An arginine on one of the target's strands faces the nanobody's first two binding loops, in a site that also includes a helical proline and phenylalanine. The target is a VOC domain-containing protein, possibly shown as a single domain. Every structure and outcome here is predicted by computation; none has been measured.

Target sequence: MKILQTLSRLYVNDLTSALEFHEELLGSPAAMRFKIPQIGLELAQIENILLIAGSDEALKPFRSTQATFLVDSLDEFKAYLEEKGAEILRGPNKVPTGKNMTVKHPDGSIVEYVEHSNRPENKK

Starting nanobody (VHH): QVQLVESGGGLVQSGDSLRLSCTASGRISSFLGVGWYRQAPGKRRELVADIYWNGVLIYADSVKGRFTISRDNTKDTVYLQMNSLKPEDTAVYYCNARDGLTSPPYWGKGTQVTVSS

Computed backbone of the complex, before any changes:
Amino acid sequence: MKILQTLSRLYVNDLTSALEFHEELLGSPAAMRFKIPQIGLELAQIENILLIAGSDEALKPFRSTQATFLVDSLDEFKAYLEEKGAEILRGPNKVPTGKNMTVKHPDGSIVEYVEHSNRPENKK
Amino acid sequence: QVQLVESGGGLVQSGDSLRLSCTASGRISSFLGVGWYRQAPGKRRELVADIYWNGVLIYADSVKGRFTISRDNTKDTVYLQMNSLKPEDTAVYYCNARDGLTSPPYWGKGTQVTVSS
């Protein structure tokens, strides 16, 4: 079981300006950008930063989650985390792109764990 | 596949109340969020209310103070209590469930609400 990438979630009100700032700061273009108009959100990933943009109201359900960890096996992480005293707050959910869950670590931090349904590189 | 089944729509008069129900075939507590959208003829589908896994509630401004969303995890059901209905509330109401931010949501088939003056 392996953490493939850790993403810091940054909640902002305007994606365009935040993206310009972070691309210049990090010296790297965004690797991904995604719109979710139904809930008024836009997302962009730059290196290990996940920008989540929307109005304060639209962001309210998501602000408590502090990081996103991309992992190779959600089920193995679930078993490990529960053994270490973490609490599964939501999920696991099986989706077409993989699996996800939200976990409260023993120190009170809240992290979303995401497994992508990938070809051979994501298999154990 | 998750199935969402709405019920409780109908024809009512201005000022009346209705309660919509949405029952999920899976565990409703597992979703990131569950909510209600509506679509009036010739308009885009718009958010009415959402309830999120952590208990956060979101309402459209046009329904605040009149509509209440709630969830019963033992029945895998989300409710929309609609009070003080207005003709402008006339629409097909759709249940929506989201199990991840970047995944396509699930939609019910909708239930018609018609408010006459």

Numbering is sequential along each chain and follows no antibody scheme. All mutations are made in the binder, on the working design, meaning the best so far.

Round 1 puts glycine in place of Ser30 in CDR1 and lysine in place of Tyr52 in CDR2. The serine's backbone hydrogen-bonds to target Asn93, and the tyrosine rests against target Pro61 and Phe62. The variant ranks far worse and is dropped. It cannot be placed reliably on the target, perhaps because the ring is lost, though the two mutations are not separated here.

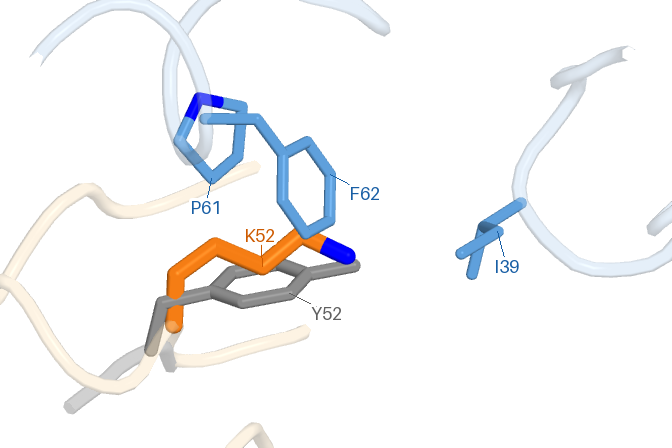
Lysine (orange) in place of Tyr52 (gray), overlaid on the earlier pose, with target Ile39, Pro61 and Phe62 (blue). Dashes in these pictures mark polar contacts in a single prediction; some don't hold up in repeat predictions, and the text doesn't count them.

Round 2 again puts glycine in place of Ser30, now with isoleucine in place of Val56, a CDR2 residue touching target Lys60 and Pro61. Predicted affinity is higher, and both mutations are kept. Ile56 retains those partners, while the Gly30 backbone bonds to target Arg90 as well as Asn93. Contacts elsewhere also shift. A more adaptable backbone or the larger nonpolar side chain could be responsible.

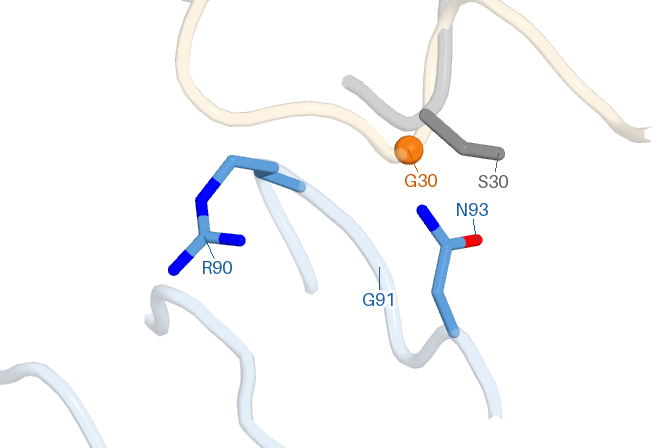
Glycine in place of Ser30, with target Arg90, Gly91 and Asn93.

Round 3 tries proline in place of Asp99 in CDR3. The aspartate touches target Val95 and hydrogen-bonds to target Asn100 and, through its backbone, Arg90. The mutation is expected to help and joins the working design. Proline gives up the Asn100 bond but adds a backbone bond to target Asn93, which binder Phe31 now also touches. Its ring may hold the loop in a suitable shape.

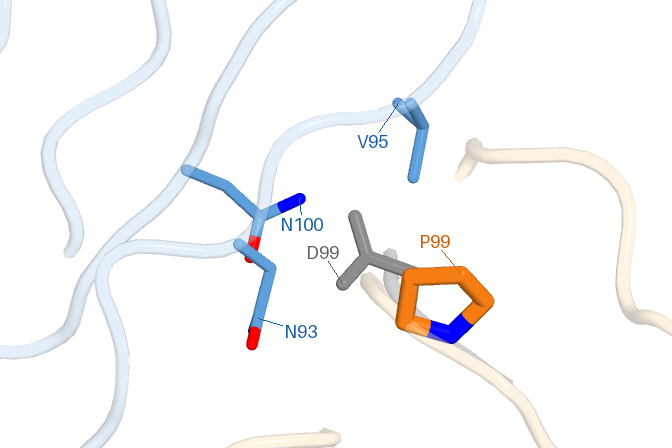
Proline in place of Asp99, with target Asn93, Val95 and Asn100.

Round 4 puts lysine in place of Tyr106, a CDR3 residue that grazes target Lys94 and Pro96. This ranks worse and is set aside. The lysine finds no stable partner, and binder Phe31 leaves target Asn93. A positive charge may be unwelcome near target Lys94.

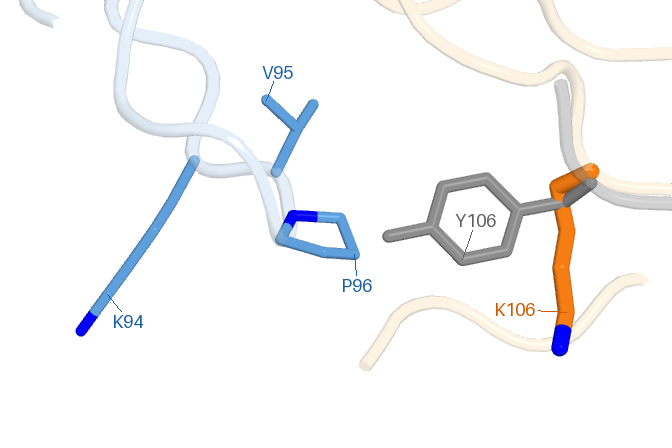
Lysine in place of Tyr106, with target Lys94, Val95 and Pro96.

Round 5 tests arginine in place of Phe31, which lies against target Asn93 from CDR1. Predicted affinity is lower, so phenylalanine stays. The arginine hydrogen-bonds to Asn93, but this apparently does not repay losing the ring or bringing positive charge toward target Arg90.

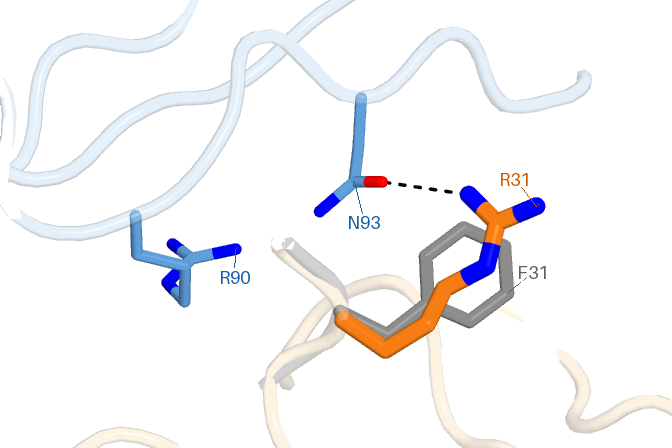
Arginine in place of Phe31, with target Arg90 and Asn93.

Round 6 combines glutamate in place of Leu32 in CDR1 with phenylalanine in place of Ser103 in CDR3. The leucine touches target Phe62 and Arg90, and the serine target Val95. The pair is predicted to be advantageous and is carried forward. Glu32 keeps both neighbors and forms a salt bridge with Arg90, although it sits near the like charge of target Glu112. Phe103 spreads across target Val95, Thr97, Gly98, Lys99, Asn100 and Val114. The gain could come from charge pairing, newly buried surface or both.

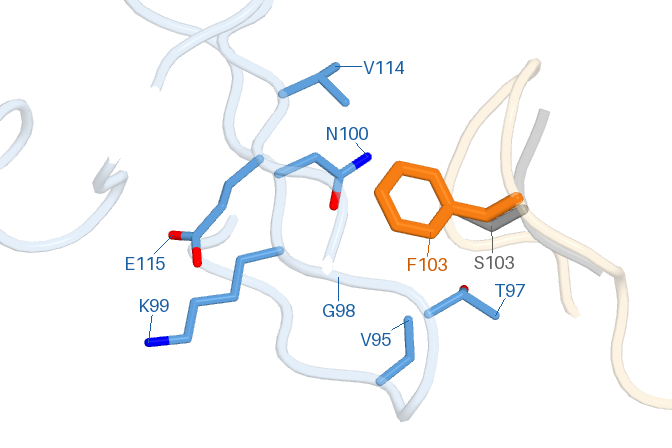
Phenylalanine in place of Ser103, with target Val95, Thr97, Gly98, Lys99, Asn100, Val114 and Glu115.

Round 7 puts aspartate in place of Glu32, the partner of target Phe62 and Arg90, and methionine in place of Trp53, which covers target Leu89, Arg90 and Thr102 from CDR2. The result ranks far worse and is discarded. Asp32 keeps the salt bridge but loses the close packing, Met53 reaches only Arg90, and binder Gly30 and Pro99 lose their backbone bonds to that arginine. Charge pairing alone seems insufficient.

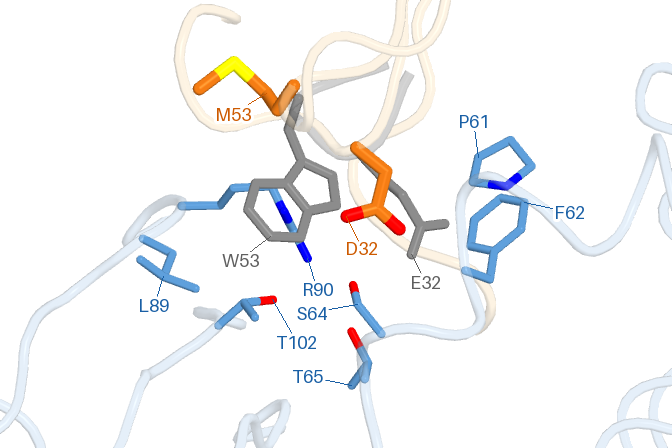
Methionine in place of Trp53 and aspartate in place of Glu32, with target residues including Phe62, Leu89, Arg90 and Thr102.

Round 8 tries phenylalanine in place of Tyr106, which by now touches target Val95. Predicted affinity is about the same, and tyrosine stays. The new ring keeps that contact, suggesting that the hydroxyl contributes little.

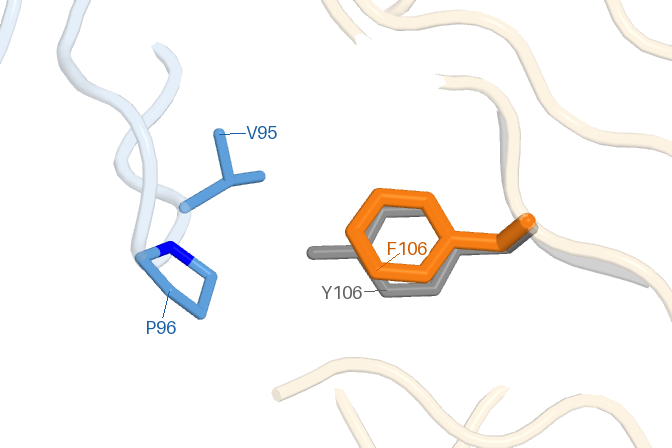
Phenylalanine in place of Tyr106, with target Val95 and Pro96.

Round 9 tests tyrosine in place of Trp53, the ring against target Leu89, Arg90 and Thr102. The mutation is predicted to be tolerated but is not adopted. Tyrosine touches only Arg90, as methionine did. Losing the other contacts therefore seems not to explain round 7, where the missing aromatic ring or the shorter acid may have mattered more.

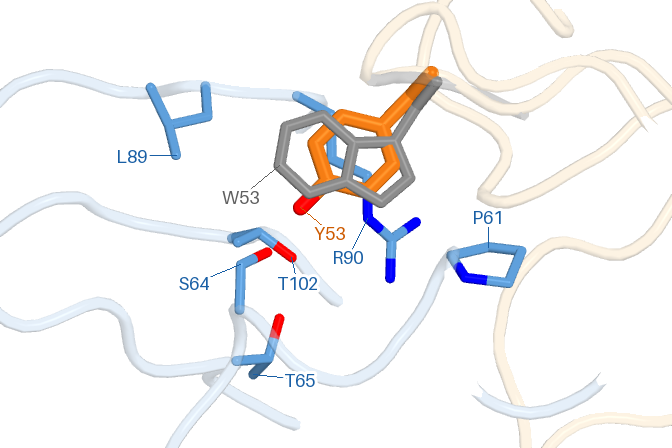
Tyrosine in place of Trp53, with target Pro61, Ser64, Thr65, Leu89, Arg90 and Thr102.

Round 10 puts alanine in place of Phe31, now touching target Asn93 and Val95, and lysine in place of Ile58, a CDR2 neighbor of target Pro61. Together they are expected to hurt, and neither is kept. Lys58 retains Pro61 and bonds to the backbone of target Glu57, but Ala31 hardly reaches the target and binder Glu32 loses its salt bridge. Poorer support for CDR1 is plausible, though either mutation could be responsible.

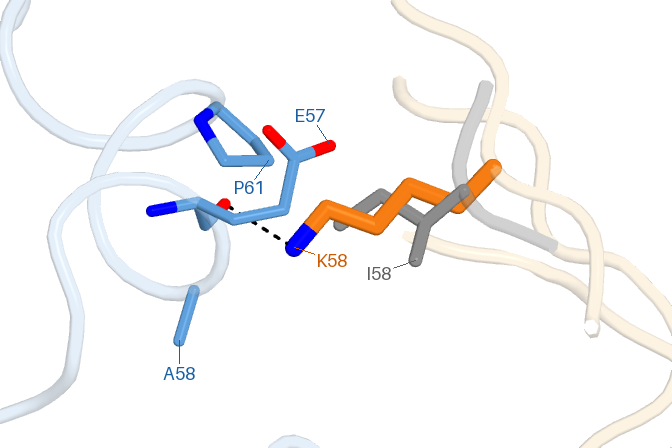
Lysine in place of Ile58, with target Glu57, Ala58 and Pro61.

Round 11 brings lysine in place of Leu101 and tryptophan in place of Phe103, both in CDR3. The leucine nestles among target Ile36, Leu43 and Phe62, and the phenylalanine covers the surface around target Val95. Predicted affinity is far lower, and both mutations are dropped. No reliable binding arrangement emerges. Burying a charge among nonpolar residues is probably costly, and the larger ring may also fit poorly.

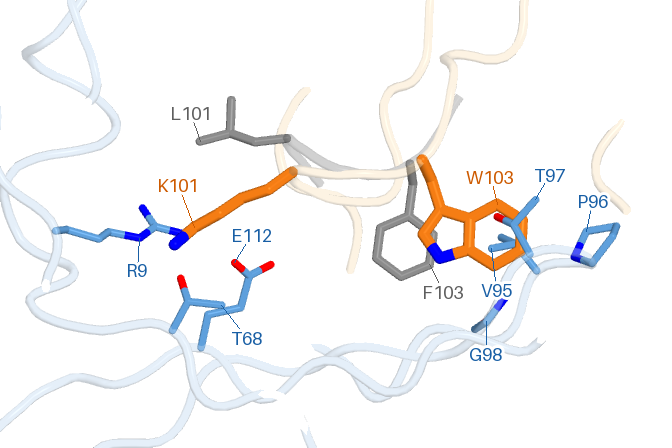
Tryptophan in place of Phe103 and lysine in place of Leu101, overlaid on the earlier pose, with target residues including Arg9, Val95, Thr97 and Glu112.

Round 12 puts valine in place of both binder Thr102 and Pro104 in CDR3. The threonine skims target Val114 and His116, and the proline meets target Thr97. The ranking scarcely moves, so the working design stands. Val102 settles against His116, while Val104 has no lasting contact and binder Phe103 loses target Val114. Gains and losses may cancel.

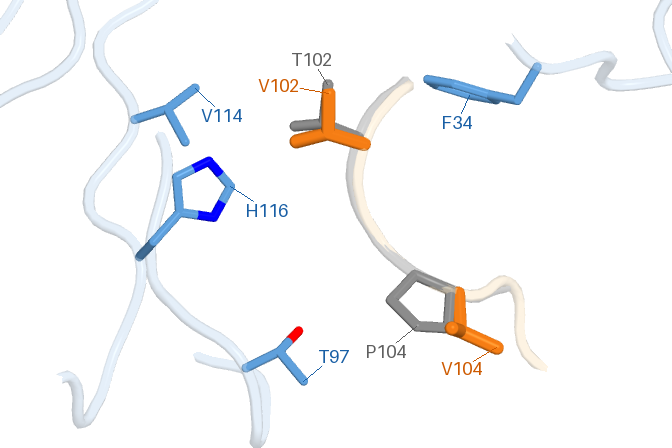
Valines in place of binder Thr102 and Pro104, with target Phe34, Thr97, Val114 and His116.

Round 13 tries methionine in place of Ile58, beside target Pro61. This is expected neither to help nor to hurt, and isoleucine remains. Methionine also reaches target Glu57, but the added contact seems worth little.

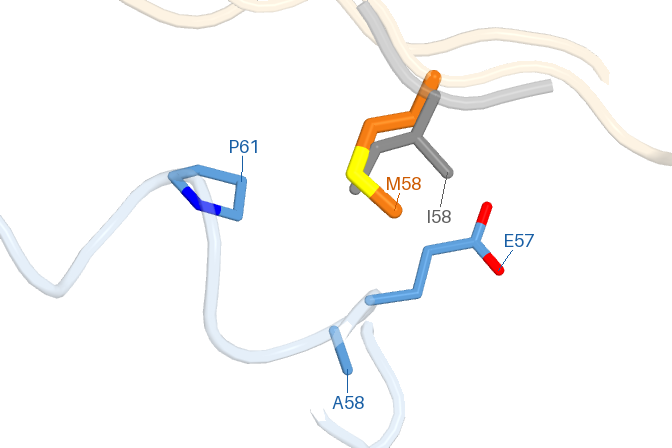
Methionine in place of Ile58, with target Glu57, Ala58 and Pro61.

Round 14 tests serine in place of Arg98, a CDR3 residue leaning on target Ile39. The variant ranks about the same and is not taken forward. Serine makes no consistent contact, so the arginine's appears dispensable.

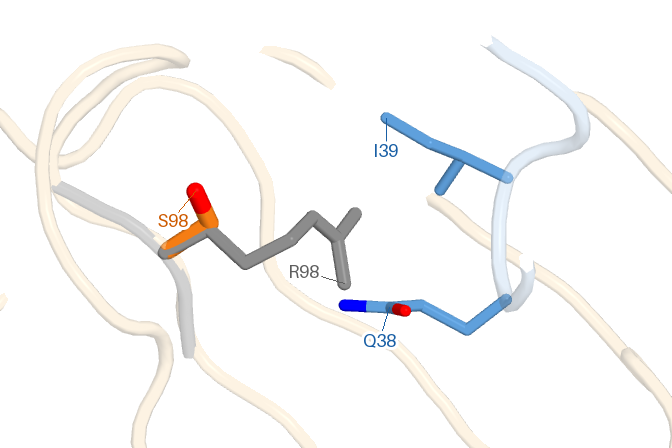
Serine in place of Arg98, with target Gln38 and Ile39.

Round 15 puts glutamate in place of Tyr52, the ring against target Pro61 and Phe62. The mutation is predicted to be severely damaging and is rejected. As with lysine here in round 1, the binder has no dependable placement. This nonpolar patch probably suits an aromatic ring much better than a charged side chain.

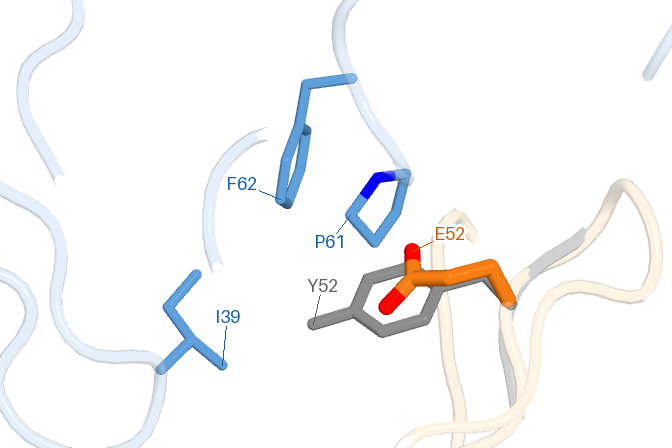
Glutamate in place of Tyr52, overlaid on the earlier pose, with target Ile39, Pro61 and Phe62.

The best design overall comes from round 6 and carries Gly30, Glu32, Ile56, Pro99 and Phe103. It ranks far better than the start, and its interface is predicted with confidence.

Final sequence: QVQLVESGGGLVQSGDSLRLSCTASGRISGFEGVGWYRQAPGKRRELVADIYWNGILIYADSVKGRFTISRDNTKDTVYLQMNSLKPEDTAVYYCNARPGLTFPPYWGKGTQVTVSS

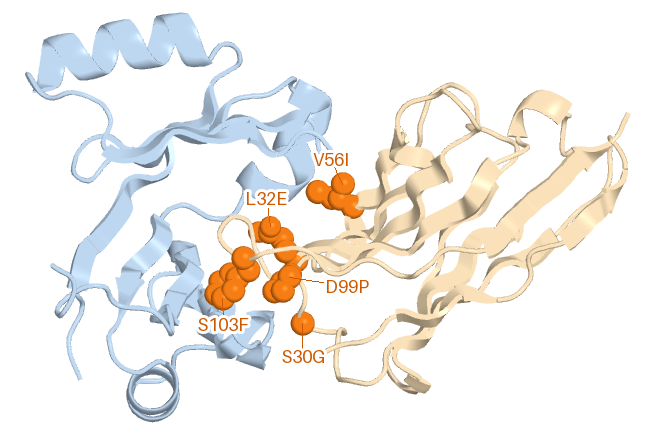
The final complex, with the target pale blue, the binder pale orange and side chains that differ from the start as orange spheres.

The predictions favor a binder that covers the target's nonpolar surfaces. The clearest case is binder Tyr52 against target Pro61 and Phe62. Binder Leu101 among target Ile36, Leu43 and Phe62, and binder Phe103 around target Val95, also appear to carry the interface, although both were changed only in pairs.

Around target Arg90 and Asn93, the favored binder has proline at position 99, phenylalanine at 31 and either tryptophan or tyrosine at 53. Glycine at 30 and a glutamate at 32 that both packs and pairs charges have support only from combined mutations, as does isoleucine at 56 by the target's helix. Binder positions 58, 98, 102 and 104 allow some variation, and 106 accepts tyrosine or phenylalanine. The predictions argue against charge at 52, positive charge at 31, 106 and probably 101, and shortening the acid at 32 while removing the ring at 53.